A methionine at the end of a helix sits in the middle of this site on a TerB family tellurite resistance protein from Gammaproteobacteria, with aromatic and charged side chains around it. The binder is a nanobody (VHH). All structures and binding effects here are computed, not measured.

Target: MTEKEYAIHMIRWINKLGLPDIEPAKRAFFMAKSFWKEGNTENFEAIKNELWLWVDNNGGPRITSERDMVIVRMIMCVASEDVTEVRDMGFFEDLLVSLGFSYDEAYEGTE

Starting nanobody: QVQLVESGGGLVQAGGSLRLSCTASGYTSIIHTMAWYRQAPGKERELVAAITRSGRTNYADSVKGRFTISRDNTKNTVSLQMDSLKPEDTAVYYCNAKYWDDYTFKAVEFWGQGTQVTVSS

Numbering runs sequentially along each chain and follows no antibody scheme. At the start, that methionine, target M89, is contacted by binder H32 in CDR1 and by W100 and A107 in CDR3. CDR2 lies against target D94, Y103 and Y107, while CDR3 extends to target W52, R73 and M76. Each mutant is built on and compared with the working design, the best one so far.

The first mutant combines T52A in CDR2 with Y103D in CDR3. Binder T52 only grazes target D88 and M89, and binder Y103 has no lasting contact. Were the binder to take on both mutations, the predicted result would be improved binding. A52 still grazes M89, while D103 forms a salt bridge with target R62. That charge pair is a plausible cause, though neither mutation is tested alone. Both enter the working design.

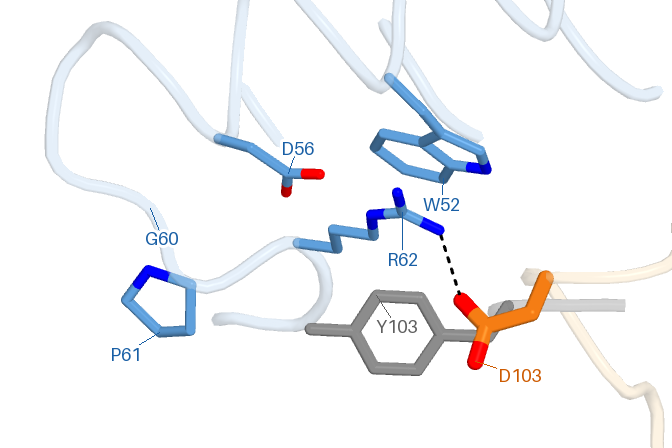
Y103D near target W52, D56 and R62, with the old side chain gray, the new one orange and target residues blue. Each close-up shows one of several predicted models, with close polar atoms joined by dashes; only those that persist from model to model count as bonds in the text.

D102M replaces a CDR3 aspartate that forms a salt bridge with target R73, rests against I63 and hydrogen-bonds through its backbone to target W52. The computed consequence for complex formation is a large loss. Methionine lies against target R73 and F91, but nonpolar contact probably cannot make up for leaving the arginine without its countercharge. D102 stays.

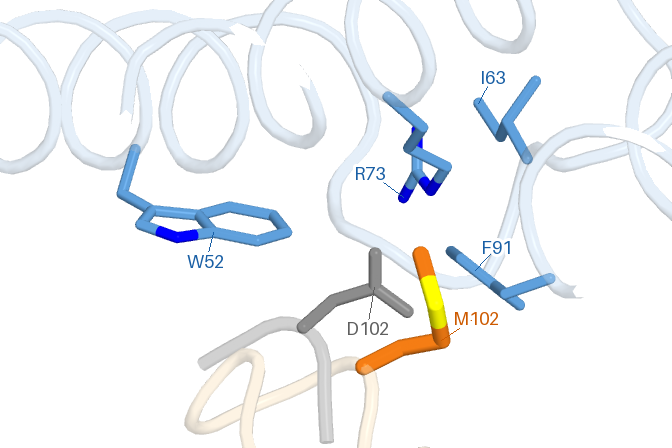
D102M among target W52, I63, R73 and F91.

W100F shrinks the CDR3 aromatic that sits on target V86, M89 and F91. What it does, basically, is cut predicted binding sharply. No reliable pose emerges, so the new contacts are unknown. The broad indole of tryptophan may cover this hydrophobic patch in a way a phenyl ring cannot, and W100 is retained.

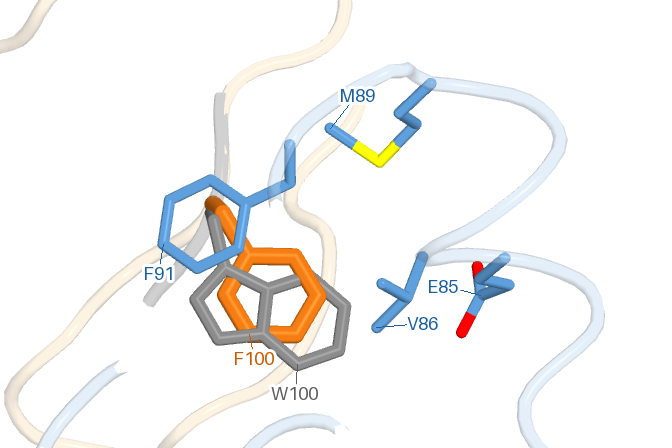
W100F beside target E85, V86, M89 and F91.

Y99E puts an acid in place of a CDR3 tyrosine that just brushes target M89. Once it is introduced, the modelled interaction strengthens. Glutamate makes the same marginal contact, so the contacts do not explain the gain. E99 joins the working design.

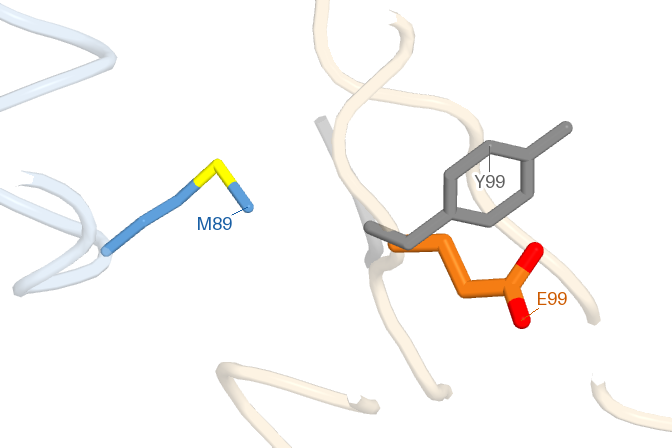
Y99E next to target M89.

F105Y and A107I come together in CDR3. Binder F105 lies on target W52 and M76, while binder A107 fits against target E85 and M89, its backbone hydrogen-bonded to E85. Were the binder to adopt this pair, a large loss of binding would be expected. The complex has no dependable pose. Either larger side chain might crowd a close fit, but this mutant cannot separate their effects, and neither is kept.

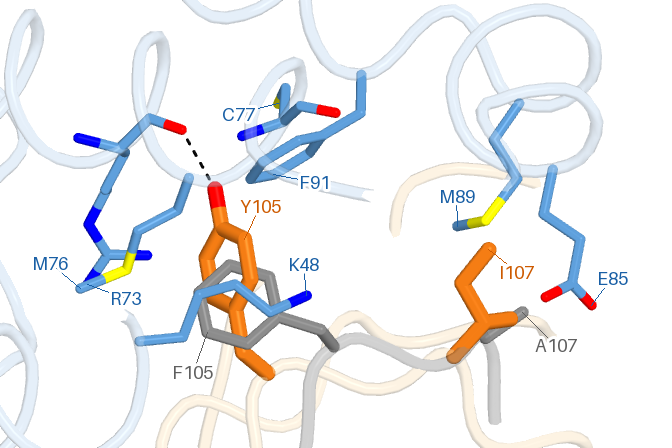
F105Y and A107I with target K48, M76, E85 and M89.

R53K exchanges one positive side chain for another in CDR2, where the arginine leans on target D94. Its predicted consequence for the complex is a steep loss. Lysine only skims target D94 and Y103, and binder S54 loses its packing against target Y107. Charge alone is apparently not enough, and the flat guanidinium group may help seat the loop. R53 remains.

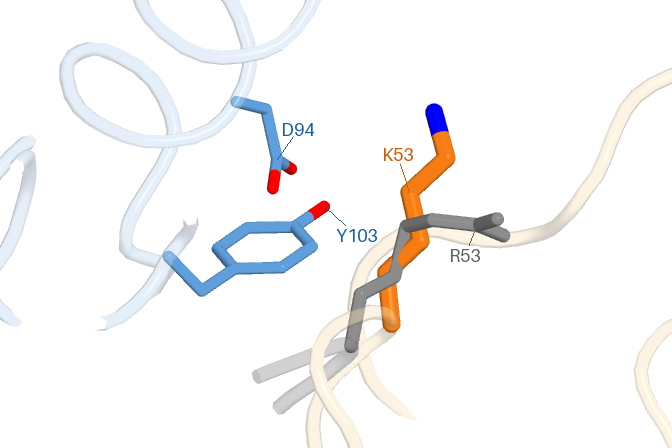
R53K near target D94 and Y103.

R53L with D103N alters both the arginine against target D94 and the aspartate paired with target R62. What the two mutations do is greatly reduce computed binding. The nanobody cannot be placed with confidence. Removing charges that complement the target could hurt at either position, and the working design takes neither change.

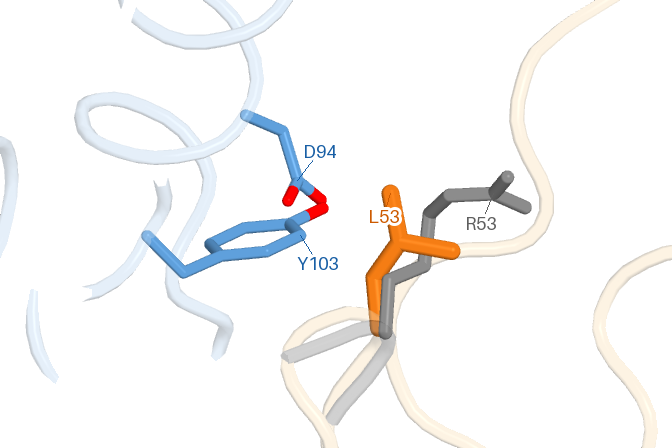
R53L laid onto the earlier design's pose, beside target D94 and Y103.

The next mutant carries R56F and D102Q. Binder R56, in CDR2, rests on target Y107, and binder D102 engages target W52, I63 and R73. Once both are introduced, the predicted interaction weakens severely, with no trustworthy pose. Glutamine can hydrogen-bond but lacks the charge for a salt bridge to R73. That may contribute, although the share due to R56F is unknown. Both are dropped.

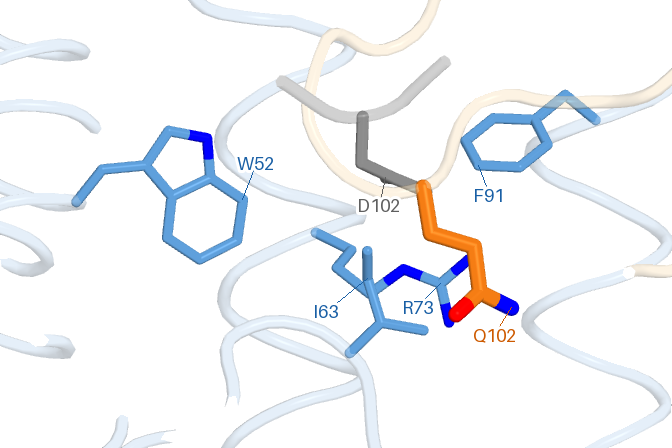
D102Q laid onto the earlier design's pose, among target W52, I63, R73 and F91.

E99M swaps the glutamate at the fringe of target M89 for a nonpolar chain. Were the binder to take it on, predicted binding would be about the same. Methionine also makes only glancing contact. The earlier gain at this position may therefore owe more to removing tyrosine than to adding a negative charge. The working design keeps E99.

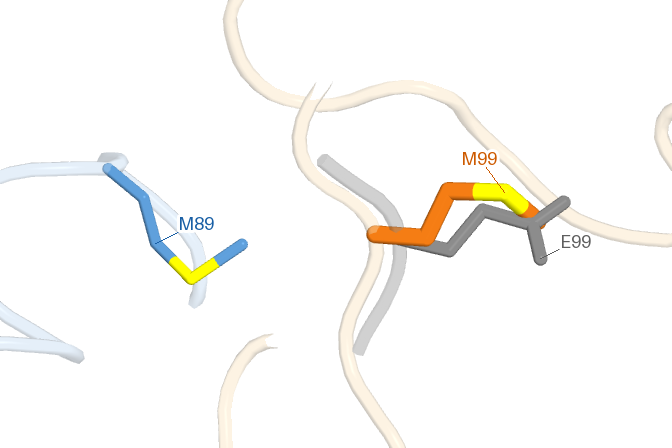
E99M next to target M89.

R56V puts a short, branched side chain where the binder's arginine lies on target Y107. The modelled consequence for complex formation is a heavy loss. No pose is well defined, but valine is probably too short to lie along the tyrosine ring, and it offers no charge to the acidic target residues nearby. R56 stays.

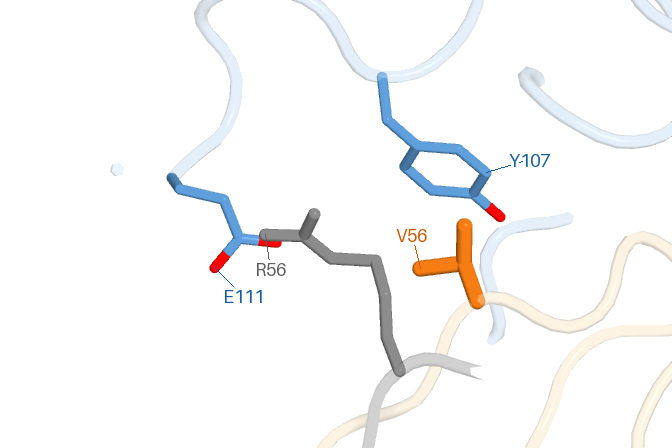
R56V near target Y107 and E111.

F105Y, now alone, adds a hydroxyl to the binder ring that contacts target W52 and M76. What this does, basically, is reduce predicted binding drastically, leaving no credible pose. A hydroxyl needs both room and a hydrogen-bond partner, and this largely nonpolar spot may lack either. The mutation is set aside. It could account for the loss in the earlier double mutant, so the effect of A107I remains open.

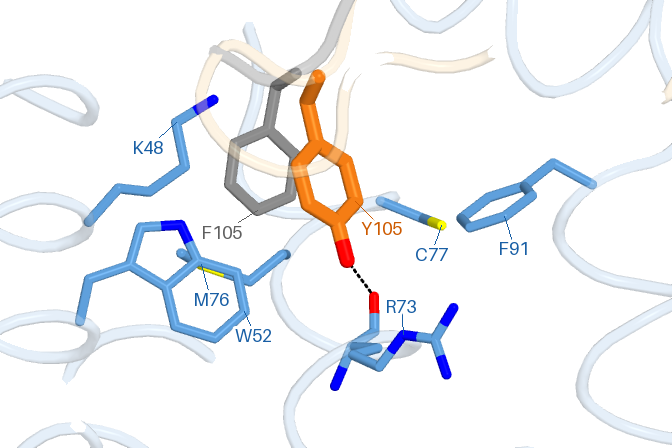
F105Y among target K48, W52, R73 and M76.

A52K lengthens the CDR2 residue that scarcely reaches target M89. Once the lysine is in place, the computed interaction strengthens. K52 packs against M89, binder R56 gains a salt bridge with target D104, and binder K98 gives up its own packing on M89. The benefit may come both from a long aliphatic stem reaching the methionine and from a small resettling of CDR2. K52 is carried forward.

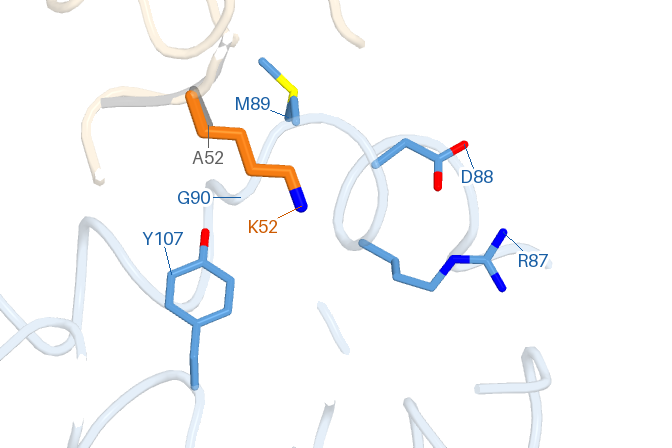
A52K with target R87, D88, M89 and Y107.

S54L and D102I make two polar positions hydrophobic. Binder S54, in CDR2, nestles against target Y103 and Y107, while binder D102 pairs with target R73 and contacts W52 and I63. Were the binder to acquire both, the expected result would be far weaker binding. The pose is unresolved. Crowding at the tyrosines and loss of the salt bridge are both plausible causes, and neither mutation is adopted.

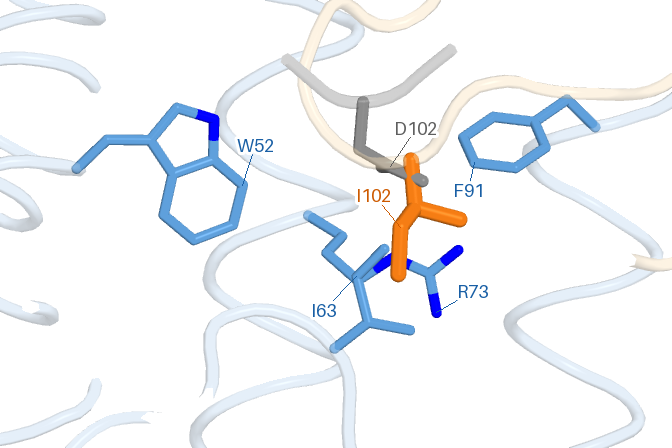
D102I laid onto the earlier design's pose, with target W52, I63, R73 and F91.

R53N and K98I remove two positive charges from the binder, one against target D94 and the other in CDR3, now only just in reach of target M89. Their predicted consequence for complex formation is a major loss, with no convincing pose. The sensitivity of position 53 to lysine makes R53N a suspect, but K98I is never tested separately. The working design is unchanged.

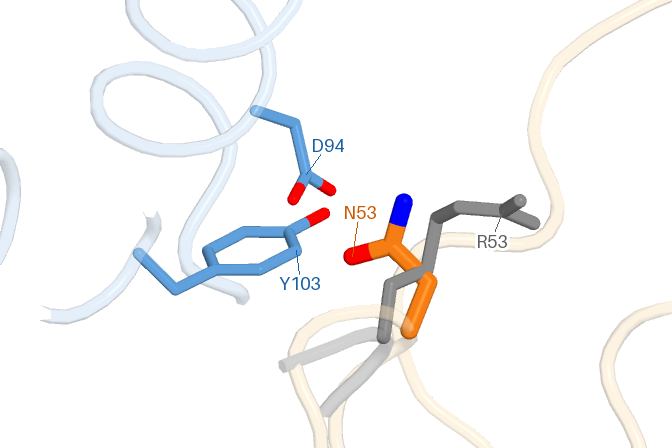
R53N laid onto the earlier design's pose, near target D94 and Y103.

T33V replaces a hydroxyl with a methyl in CDR1, where the threonine rests on target M89 and hydrogen-bonds to its backbone. What it does, basically, is leave predicted binding as it was. Valine keeps the packing without the hydrogen bond, and binder K98 settles back onto M89. Shape may matter more than the bond here, or the regained contact may compensate. T33 is retained.

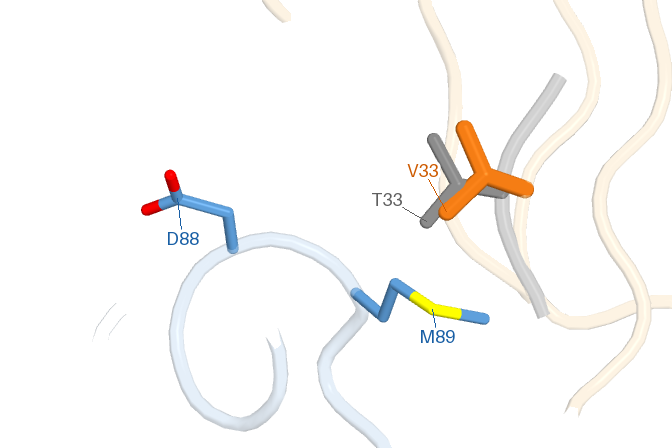
T33V beside target D88 and M89.

K52R changes the binder lysine lying against target M89 to arginine. Once it is introduced, the modelled interaction persists essentially unaltered. Arginine holds the M89 contact and adds a hydrogen bond to the backbone of target D88. That bond may do little more than replace one to water, leaving the two long, basic side chains equivalent. K52 stays.

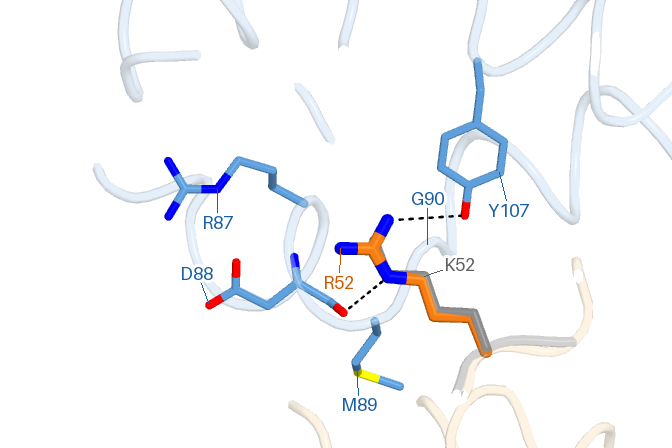
K52R with target R87, D88, M89 and Y107.

R56F returns on its own, at a point where the binder's arginine forms salt bridges with target D104 and E111 and lies against Y107 and E111. Were the binder to take it on, the predicted result would be a loss of binding. Phenylalanine keeps contact with target Y107, and binder K98 regains its packing on target M89, but the salt bridges are gone. A ring seems to supply only the packing part of arginine's role, and R56 is kept.

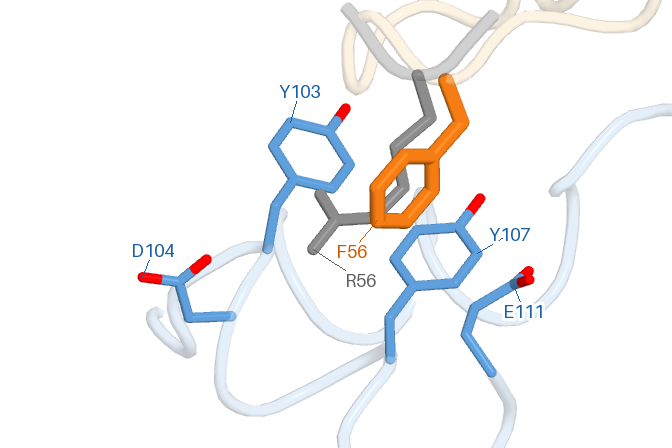
R56F among target Y103, D104, Y107 and E111.

H32N alters the CDR1 histidine that touches target M89, F91 and D94 and hydrogen-bonds to D94. The computed consequence for the complex is a loss. Asparagine preserves the hydrogen bond and the M89 contact but no longer packs against F91 or D94. Binder R53 gains a salt bridge with D94, while binder S54 slips off target Y107. The imidazole ring likely fills space that an amide cannot, and H32 remains.

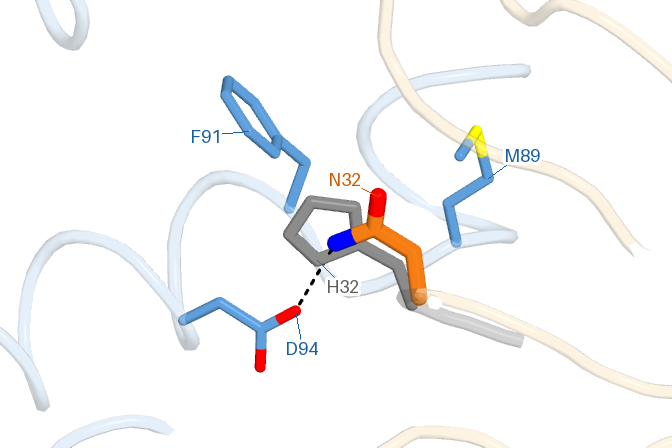
H32N beside target M89, F91 and D94.

S54I enlarges the small binder residue tucked against target Y103 and Y107. What it does is lower predicted binding steeply. Isoleucine still contacts both tyrosines, but binder R56 loses its salt bridge with target D104 and its packing on target E111. The branched side chain probably shifts the loop at its neighbor's expense, and the mutation is not kept.

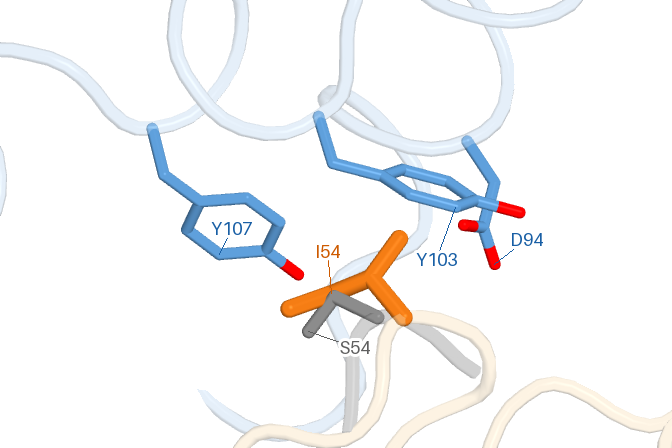
S54I near target D94, Y103 and Y107.

The best design overall carries T52K (reached by way of alanine), Y99E and Y103D. It is predicted to bind far better than the starting nanobody, and its interface is modelled with confidence.

Final nanobody: QVQLVESGGGLVQAGGSLRLSCTASGYTSIIHTMAWYRQAPGKERELVAAIKRSGRTNYADSVKGRFTISRDNTKNTVSLQMDSLKPEDTAVYYCNAKEWDDDTFKAVEFWGQGTQVTVSS

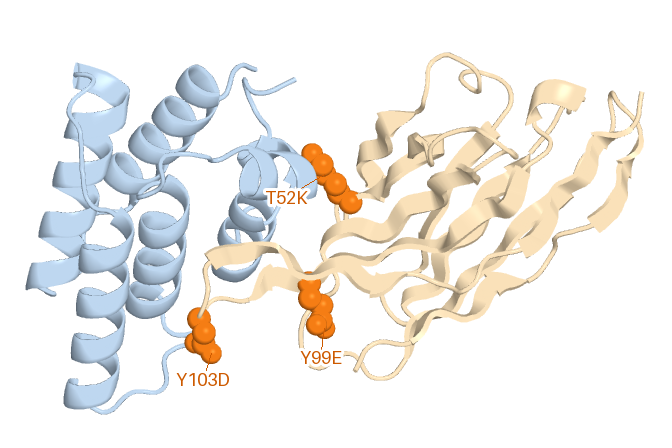
The whole final complex, with the target pale blue, the binder pale orange and side chains that differ from the start as orange spheres.

The predictions favor a binder that covers the hydrophobic center of this site and matches the charges around it. At target M89 and F91, that means tryptophan at binder position 100 and histidine at 32, supported by a long, basic side chain, lysine or arginine, at 52. Binder position 105 is best left as phenylalanine against target K48, W52 and M76. Binder A107 adds packing on M89 and a backbone hydrogen bond to target E85, although it is never varied alone.

Around that center, the predictions favor aspartates at binder positions 102 and 103, facing target R73 and R62 respectively. They also favor arginine at 53 against target D94, and arginine at 56, where it can lie on target Y107 while pairing with D104 and E111. Between those arginines, a small serine at 54 suits the target's tyrosines. There is some latitude at binder position 33, which accepts threonine or valine, and at 99, where glutamate or methionine is preferable to tyrosine.

The changes to avoid, by these predictions, are removing the charge at binder position 56 or 102, adding bulk at 54, and giving up the ring at 32. Chemical similarity is no guarantee against this target, since W100F, F105Y and R53K each look conservative and each carries a large predicted cost in binding.